# Mutating an antibody Fv against ThiS

The target is the sulfur carrier protein ThiS from Endozoicomonadaceae.

Target sequence: MNILVNNQSVSLDKDTTLTGLLKHLKQPQSSIALAVNQQVISRSLWDTHTIKESDHITLITATAGG

Starting Fv, with heavy chain (HC) and light chain (LC) each numbered sequentially: VH: QVQLQQSGTELVMPGASVKMSCKASGYTFTSYSMHWVKQRPGQGLEWIGSIFPGYDVISHNEKFKGKATLTVDESSSTAYMQLSSLTSEDSAVYFCSRGGINPYLLEYWGQGTSVTVSS VL: DIVLTQSPAILSVSPGERVSFSCRASQNIDEYLHWYQQRTNESPRLIIKYADELESGIPSRFSGSGSGTDFTLSINSVESEDIADYYCQQSSDSPITFGGGTKLELK

Co-folded model of the target and the binder:
Amino acid sequence: MNILVNNQSVSLDKDTTLTGLLKHLKQPQSSIALAVNQQVISRSLWDTHTIKESDHITLITATAGG
Amino acid sequence: QVQLQQSGTELVMPGASVKMSCKASGYTFTSYSMHWVKQRPGQGLEWIGSIFPGYDVISHNEKFKGKATLTVDESSSTAYMQLSSLTSEDSAVYFCSRGGINPYLLEYWGQGTSVTVSS
Amino acid sequence: DIVLTQSPAILSVSPGERVSFSCRASQNIDEYLHWYQQRTNESPRLIIKYADELESGIPSRFSGSGSGTDFTLSINSVESEDIADYYCQQSSDSPITFGGGTKLELK
């Protein structure tokens, strides 16, 4: 499937979670927040939130303490 | 052709404030973090903080809380940093830098704004 | 905060020599270490990301290695345009931090 991450095209396997995306991008989970289609998604949901075709995902700098 | 164009040299008196700008072009301003980095003459680089346009998320290096205030104007794709209560320790070149997909990987840099605090 | 210690402070080399820059982190940062080049009166420029990935447009004579706490930037045959300051930066934890830099100069 094809999605946008910070306005750049990324190709992913079907049924990839937000945690799976971070692994694919080699991103640590600390110090960031995630938005899907302009909605910030709670960290507690990252393991279960399945990404959909054409989703717009944004990795965001977190506040201090993240 | 990502470009970050910073405002010009500032000569200021101790105790004053200065507000500098970083105008972004060639990319979607609200999709990437914007960082500010301090470099004192003959010294290394120090991260001041970041702002993520559109989400109004600000992260500061603890050392710069109260010193630096980060804002954006989305309509002009411009980031701002205001430095307050200036001392000679604030004399430096200040860079803006755009993050990538990794929001802490500083992929593009402005040309720098030189600030000199007179004695 | 994660402290990055770069050594040596100054490298003096002749053109064509191989040179290595060291960066040591005060704690494990996995591969989340990046290298920047800053020529005199210029902005920093990203050259290596994630310890060993060469940034687009950077000459292949530059390479990076390491993980955890010990990282190395290498230039296998120094050219005059490589004369600059080199900084490492970690993105493992906030605040992001830089090393103190290593100055590369010609003999």
């Amino acid at each position: 499937m094809n999605i946008l991450v910070n306005n750049q095209s990324v190709s992913l396997d079907k049924d990839t979670t937000l945690t799976g995306l971070l692994k694919h991008l080699k991103q640590p989970q600390s110090s960031i927040a995630l938005a899907v289609n302009q909605q910030v998604i709670s960290r507690s949901l990252w393991d279960t939130h399945t990404i959909k075709e054409s989703d717009h995902i944004t990795l965001i700098t977190a506040t201090a303490g993240g | 052709q990502v470009q970050l164009q910073q405002s010009g040299t500032e000569l200021v008196m101790p105790g004053a404030s200065v507000k500098m700008s970083c105008k972004a072009s060639g990319y979607t301003f609200t999709s990437y973090s914007m960082h500010w980095v301090k470099q004192r003459p003959g010294q290394g680089l120090e991260w001041i903080g970041s702002i993520f346009p559109g989400y109004d998320v600000i992260s500061h290096n603890e050392k710069f809380k109260g010193k630096a205030t980060l804002t954006v104007d989305e309509s002009s794709s411009t980031a701002y940093m205001q430095l307050s209560s200036l001392t000679s320790e604030d004399s430096a070149v200040y860079f803006c830098s755009r993050g990538g997909i990794n929001p802490y990987l500083l992929e593009y840099w402005g040309q720098g704004t030189s600030v000199t605090v007179s004695s | 905060d994660i402290v990055l210690t770069q050594s040596p402070a100054i490298l003096s080399v002749s053109p064509g020599e191989r040179v290595s820059f060291s960066c040591r982190a005060s704690q494990n940062i996995d591969e989340y270490l990046h290298w920047y080049q800053q020529r005199t009166n210029e902005s920093p420029r990203l050259i290596i990301k994630y310890a060993d990935e060469l940034e687009s447009g950077i000459p292949s004579r530059f390479s990076g290695s390491g993980s955890g706490t010990d990282f190395t930037l290498s230039i296998n045959s120094v050219e005059s345009e490589d004369i600059a300051d080199y900084y490492c930066q970690q993105s493992s934890d906030s605040p992001i931090t830089f090393g103190g830099g290593t100055k590369l100069e010609l003999k």

All structures and binding effects described here are computed predictions, not experimental observations.

## Step 1: HC p.Tyr104Met

This CDR-H3 mutation is expected to reduce affinity sharply from the starting baseline. The tyrosine hydrogen-bonds to the backbone of target Ser31 and Ala62 and packs against target Ser31 and Thr61. Methionine keeps only the Ser31 packing, suggesting that the site prefers a polar side chain.

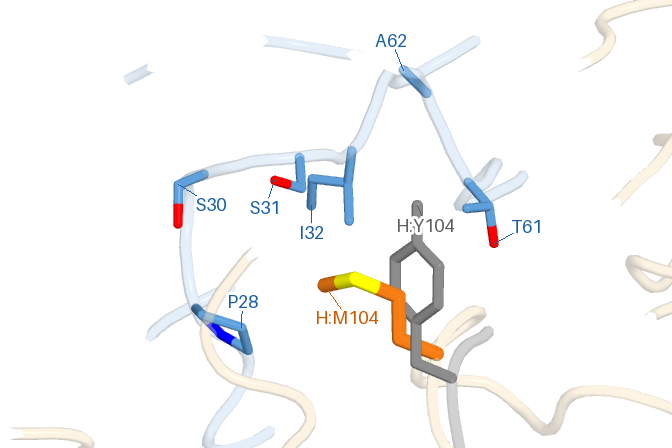
HC p.Tyr104Met near target Ser31, Thr61 and Ala62, with the old side chain gray, the new one orange and target residues blue. In every panel, a dashed line is a polar contact in that particular model; the discussion ignores those that don't recur across predictions.

## Step 2: HC p.Tyr55Arg

Arginine at this CDR-H2 position scores far below the baseline. The tyrosine lies against target Ala35, Val40 and Ile60. Arginine reaches the backbone of target Gln38 but retains only Ile60 from that patch. A flexible, charged chain probably covers this nonpolar surface poorly.

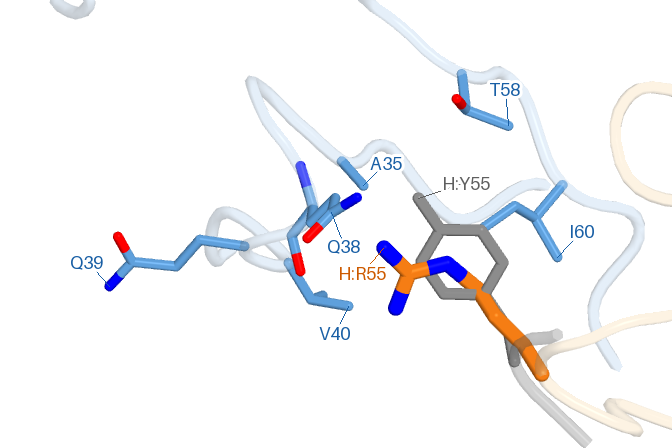
HC p.Tyr55Arg with target Ala35, Gln38, Val40 and Ile60.

## Step 3: HC p.Ile101Tyr

The mutation is predicted to be strongly deleterious. In CDR-H3, isoleucine rests on target Val5 and Gln8. Tyrosine also touches target Asn6 and Leu25, but HC Tyr32 loses its hydrogen bond to target Gln8. The larger ring may disturb its neighbors, so more contact need not mean a better fit.

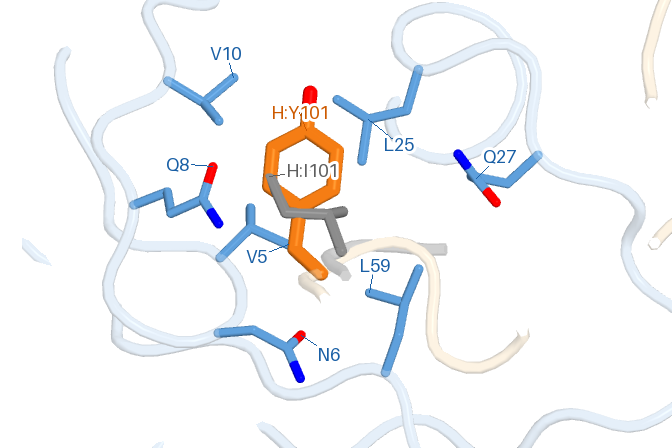
HC p.Ile101Tyr among target Val5, Asn6, Gln8 and Leu25.

## Step 4: HC p.Phe52Arg/p.Tyr55Phe/p.Ile101Val

Together these are predicted to destabilize the complex severely. The original residues pack against the target's strands, with HC Phe52 on target Thr58 and Ile60. The mutant has no reliable modelled binding arrangement, so its contacts cannot be read and no single mutation can be blamed.

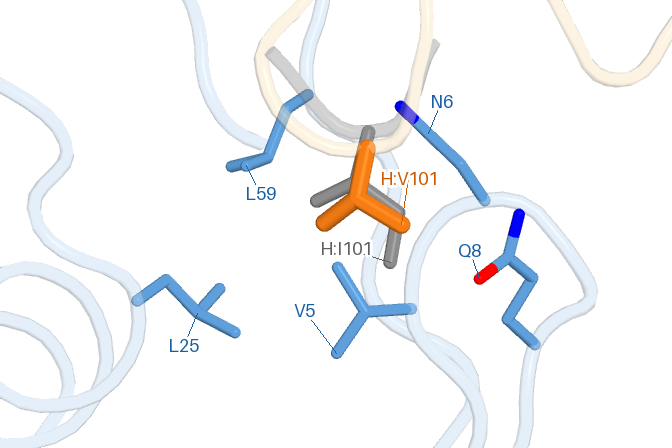
HC p.Ile101Val near target Val5, Gln8 and Leu25.

## Step 5: HC p.Ser33Asp/p.Ser59Thr/p.Tyr104His

This combination is expected to enhance affinity and becomes the baseline. In CDR-H1, HC Ser33 only grazes target Thr61, whereas aspartate hydrogen-bonds to both its backbone and side chain. In CDR-H2, HC Thr59 bonds to the Thr61 backbone, replacing serine's bond to target Ala62. HC His104 gives up its own Ala62 bond but keeps tyrosine's contacts with target Ser31 and Thr61.

A polar network centered on target Thr61 plausibly explains the gain, although the three contributions cannot be separated.

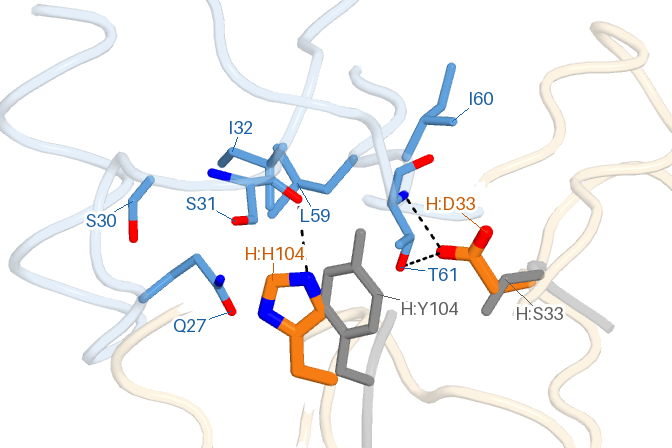
HC p.Ser33Asp/p.Tyr104His with target Ser31, Ile60 and Thr61.

## Step 6: HC p.Thr28Gln

This CDR-H1 mutation is predicted to be neutral and is not kept. Threonine and glutamine both hydrogen-bond to target Asn7, so either polar side chain appears adequate for this loop.

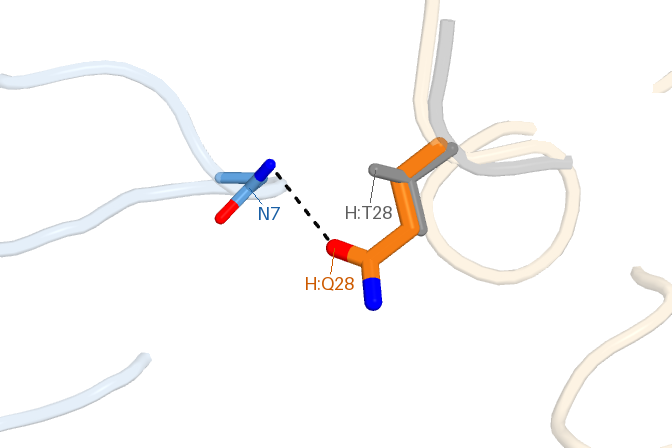
HC p.Thr28Gln beside target Asn7.

## Step 7: HC p.Tyr55Ile

A large loss of affinity is expected. The baseline tyrosine covers target Ala35, Thr58 and Ile60, while isoleucine only brushes Ala35 and Ile60. Taken with step 2, this suggests that the patch needs the ring's reach and flat face, and that hydrophobicity alone is insufficient.

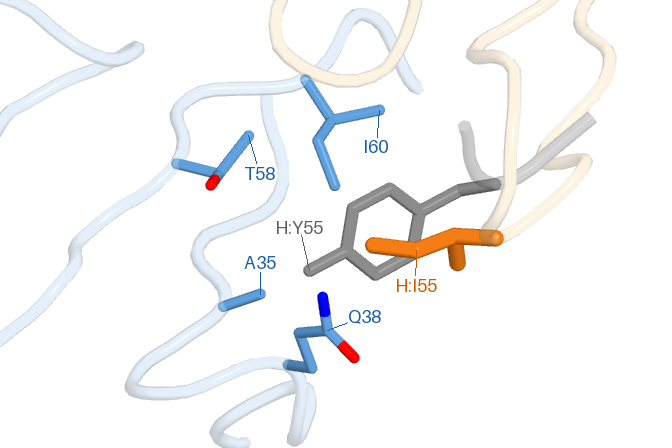
HC p.Tyr55Ile facing target Ala35, Thr58 and Ile60.

## Step 8: HC p.Gly100Ser

Serine here in CDR-H3 scores level with the baseline, so glycine stays. Glycine hardly meets target Asn6, and serine makes no lasting target contact. Nearby, HC Asn102 loses a bond to the backbone of target Leu25, while LC Asp93 gains one to target Ser31. These shifts may offset each other.

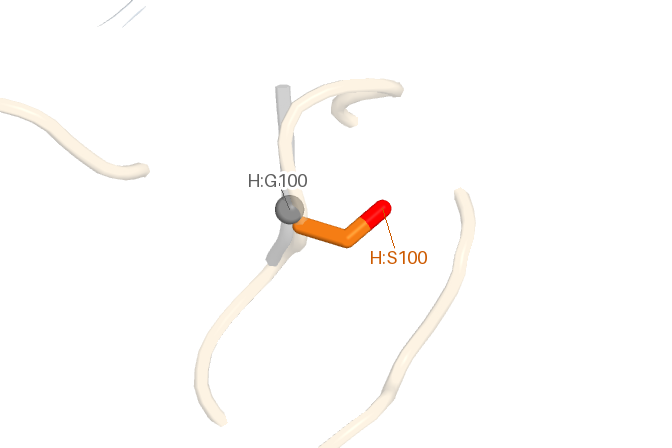
HC p.Gly100Ser, with no target residue near enough to draw.

## Step 9: HC p.Ser31Thr/HC p.Phe52Trp/LC p.Tyr32Lys

The trio is predicted to be highly deleterious. In the baseline, the HC Ser31 backbone bonds to target Asn6, HC Phe52 rests on target Thr58 and Ile60, and LC Tyr32 in CDR-L1 lies against target Pro28. The mutant cannot be placed on the target with confidence, leaving the cause unresolved.

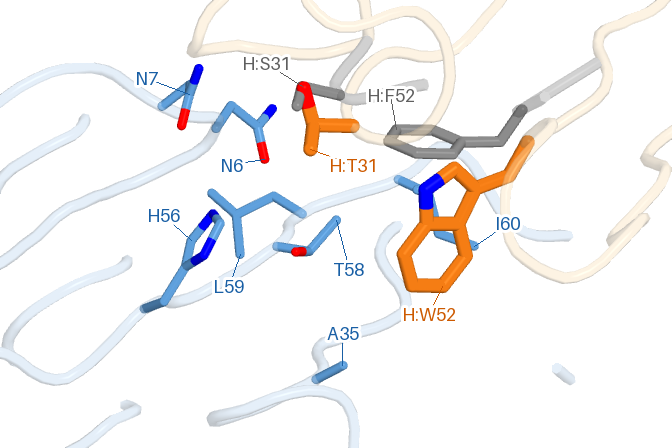
HC p.Ser31Thr/p.Phe52Trp near target Asn6, Thr58 and Ile60.

## Step 10: HC p.Tyr32Glu

Glutamate at this CDR-H1 position is expected to reduce affinity. The tyrosine packs on target Asn6 and hydrogen-bonds to its backbone and to target Gln8. Glutamate scarcely reaches either residue, and HC Ser31 also loses its Asn6 bond. The ring probably both supplies packing and positions the bonding hydroxyl.

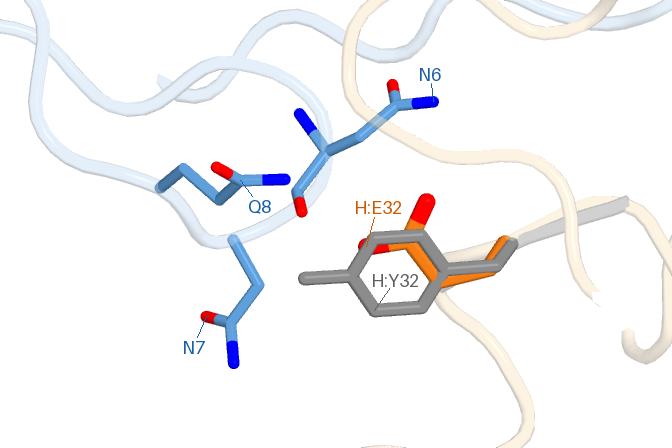
HC p.Tyr32Glu beside target Asn6, Asn7 and Gln8.

## Step 11: LC p.Ser91Val

This CDR-L3 mutation is predicted to stabilize the complex and joins the baseline. Both serine and valine make only glancing contact with target Pro28, so direct contacts do not explain the gain. HC His104 acquires a hydrogen bond to target Thr61, which may point to an indirect effect on CDR-H3.

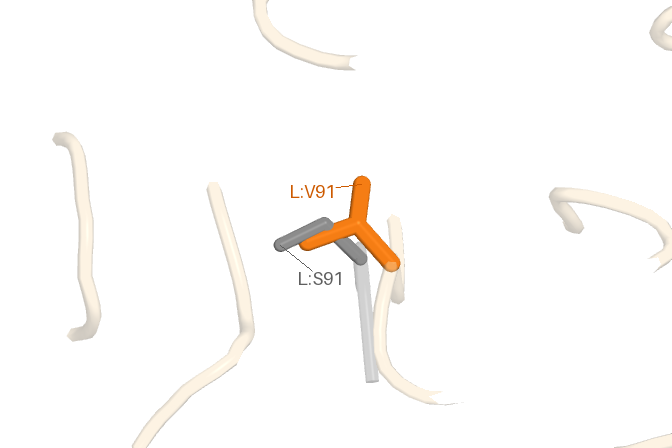
LC p.Ser91Val, with no target residue within drawing range.

## Step 12: LC p.Tyr50His

Histidine in CDR-L2 scores above the baseline and is carried forward. Both rings pack against target Lys26, and the new contact appears elsewhere, between HC Ile101 and target Leu25. The smaller ring may let this region settle closer, though the contacts do not establish that.

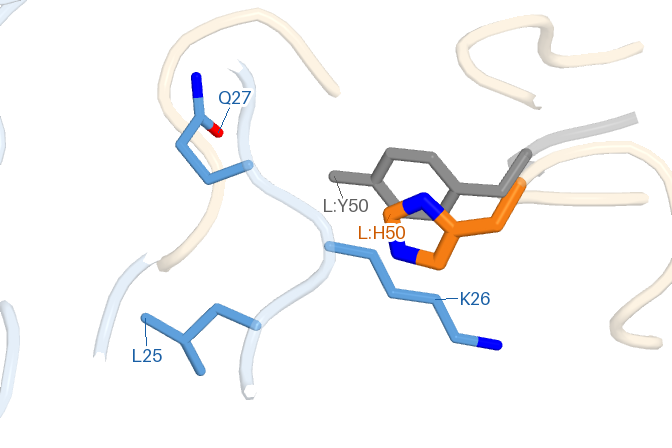
LC p.Tyr50His next to target Leu25, Lys26 and Gln27.

## Step 13: HC p.Tyr55Leu/HC p.Thr59Ser/LC p.His50Tyr

These mutations are predicted to destabilize the complex greatly. HC Leu55 loses target Ala35 and Thr58 and only skims Ile60. HC Ser59 adds a backbone bond to target Thr63 but stops packing on Thr61. LC Tyr50 still meets target Lys26, while the HC Ile101 contact with target Leu25 disappears. The lost ring at HC 55 echoes step 7, but the two reversions may also contribute.

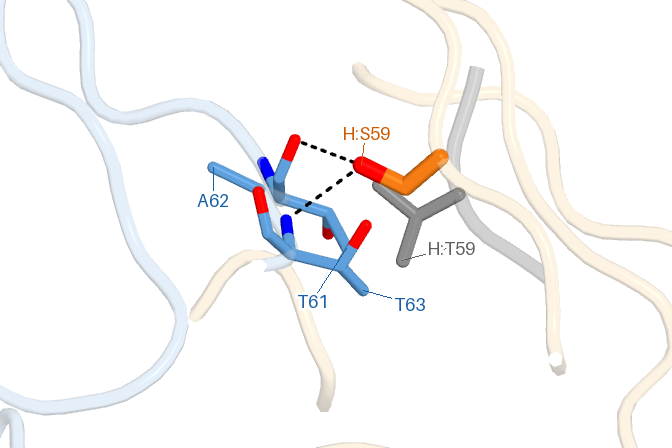
HC p.Thr59Ser along target Thr61, Ala62 and Thr63.

## Step 14: HC p.Val57His/p.Thr59Val/p.Pro103Leu

The set scores far below the baseline. In CDR-H2, HC His57 keeps valine's packing on target Ile60 and adds a bond to the target Thr61 backbone, while HC Val59, lacking a hydroxyl, loses one. In CDR-H3, HC Leu103 retains proline's contacts with target Ile32, Leu59 and Ile60 and adds Gln27.

Farther away, HC Thr28, Ser31 and Tyr32 all lose hydrogen bonds to target Asn6 or Asn7. The Fv may have shifted, but the responsible mutation is unknown.

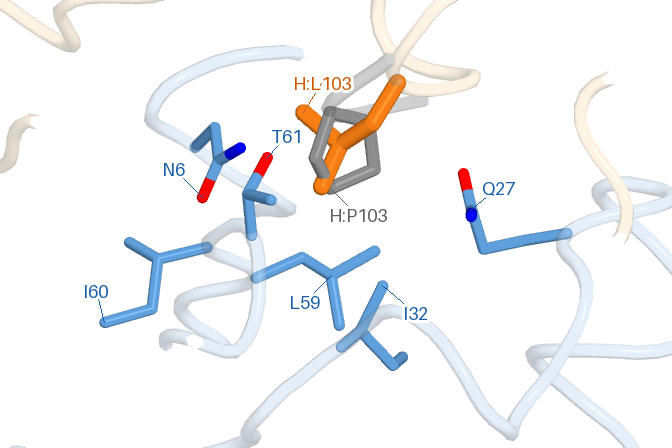
HC p.Pro103Leu among target Gln27, Ile32, Leu59 and Ile60.

## Step 15: HC p.Thr28Gln/p.Tyr32Leu/p.Thr59Tyr

This combination is expected to reduce affinity. HC Gln28 preserves the bond to target Asn7. HC Leu32 still packs on target Asn6 but cannot make tyrosine's bonds to Asn6 and Gln8. HC Tyr59 spreads over target Thr61 to Thr63 without threonine's backbone bond. Since HC Gln28 alone is predicted to be neutral, the other two are likelier causes.

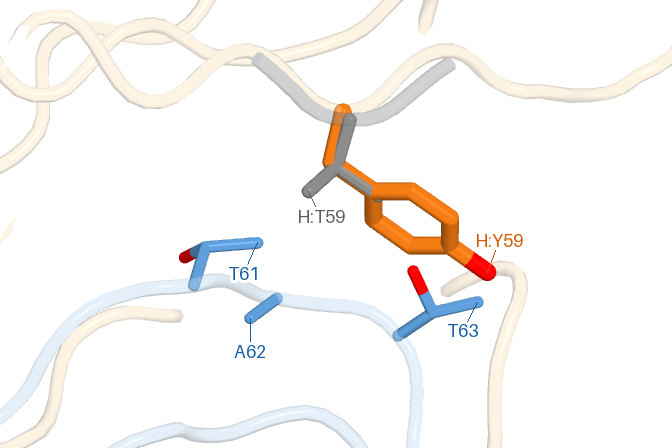
HC p.Thr59Tyr against target Thr61, Ala62 and Thr63.

## Step 16: HC p.His104Asp

Aspartate is predicted to be neutral, and histidine remains in the baseline. The histidine's bonds and packing with target Ser31 and Thr61 give way to a bond with target Gln27. The HC Gly100 and Ile101 backbones pick up bonds to target Asn6, while HC Ser31 loses its own and HC Tyr32 releases target Gln8. A ring thus seems dispensable here if other polar contacts compensate.

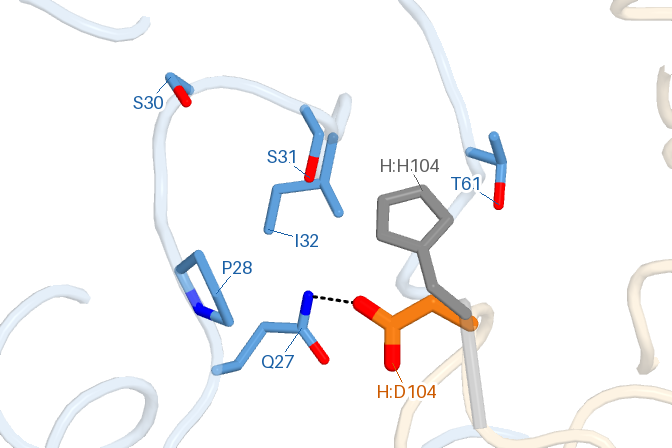
HC p.His104Asp near target Gln27, Ser31 and Thr61.

## Step 17: HC p.Thr28Ile/p.Thr59His/p.Arg98Glu

The predicted effect is strongly deleterious. HC Ile28 replaces the hydrogen bond to target Asn7 with packing. HC His59 keeps the bond to the target Thr61 backbone and adds contact with Ala62. In CDR-H3, HC Arg98 barely reaches target Gln8, and glutamate has no persistent target contact. These modest changes do not explain so large a drop. The charge reversal might unsettle CDR-H3, but it is not tested alone.

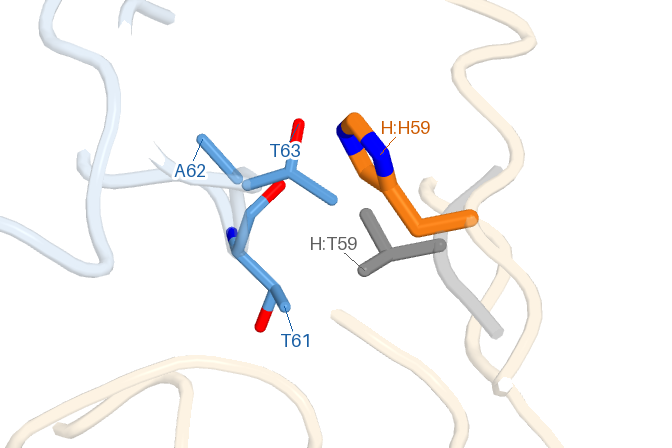
HC p.Thr59His beside target Thr61, Ala62 and Thr63.

## The resulting design

The best design is the baseline from step 12, carrying HC p.Ser33Asp/p.Ser59Thr/p.Tyr104His and LC p.Tyr50His/p.Ser91Val. It scores far above the starting Fv, and its interface is modelled with confidence.

Final sequences: VH: QVQLQQSGTELVMPGASVKMSCKASGYTFTSYDMHWVKQRPGQGLEWIGSIFPGYDVITHNEKFKGKATLTVDESSSTAYMQLSSLTSEDSAVYFCSRGGINPHLLEYWGQGTSVTVSS VL: DIVLTQSPAILSVSPGERVSFSCRASQNIDEYLHWYQQRTNESPRLIIKHADELESGIPSRFSGSGSGTDFTLSINSVESEDIADYYCQQVSDSPITFGGGTKLELK

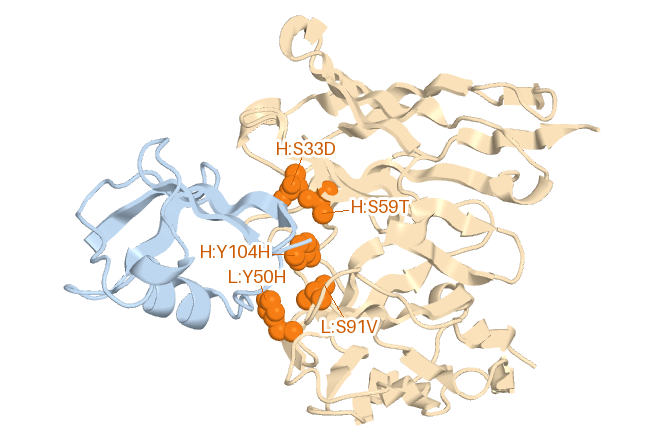
The whole final complex, with the target pale blue, the Fv pale orange and side chains that differ from the start as orange spheres.

## What ThiS asks of a binder

The predictions favor aromatic cover for target Ala35, Thr58 and Ile60, supplied by HC Tyr55 alongside HC Phe52. Compact nonpolar residues complete the packing: HC Ile101 on target Val5, Gln8 and Leu25, and HC Pro103 on target Ile32, Leu59 and Ile60. HC Phe52 and Pro103 are changed only in combinations, so their individual importance is less certain.

Around target Thr61, the predictions favor hydrogen-bonding side chains: HC Asp33, Thr59 and His104, with aspartate also tolerated at HC 104. Target Asn6 to Gln8 suits tyrosine at HC 32 and threonine or glutamine at HC 28. On the light chain, His50 and Val91 are favored, perhaps indirectly, while LC Glu53 forms a salt bridge with target Lys26.

The models argue against aliphatic or charged replacements for HC Tyr55, glutamate at HC 32, a bulky ring at HC 101 and methionine at HC 104.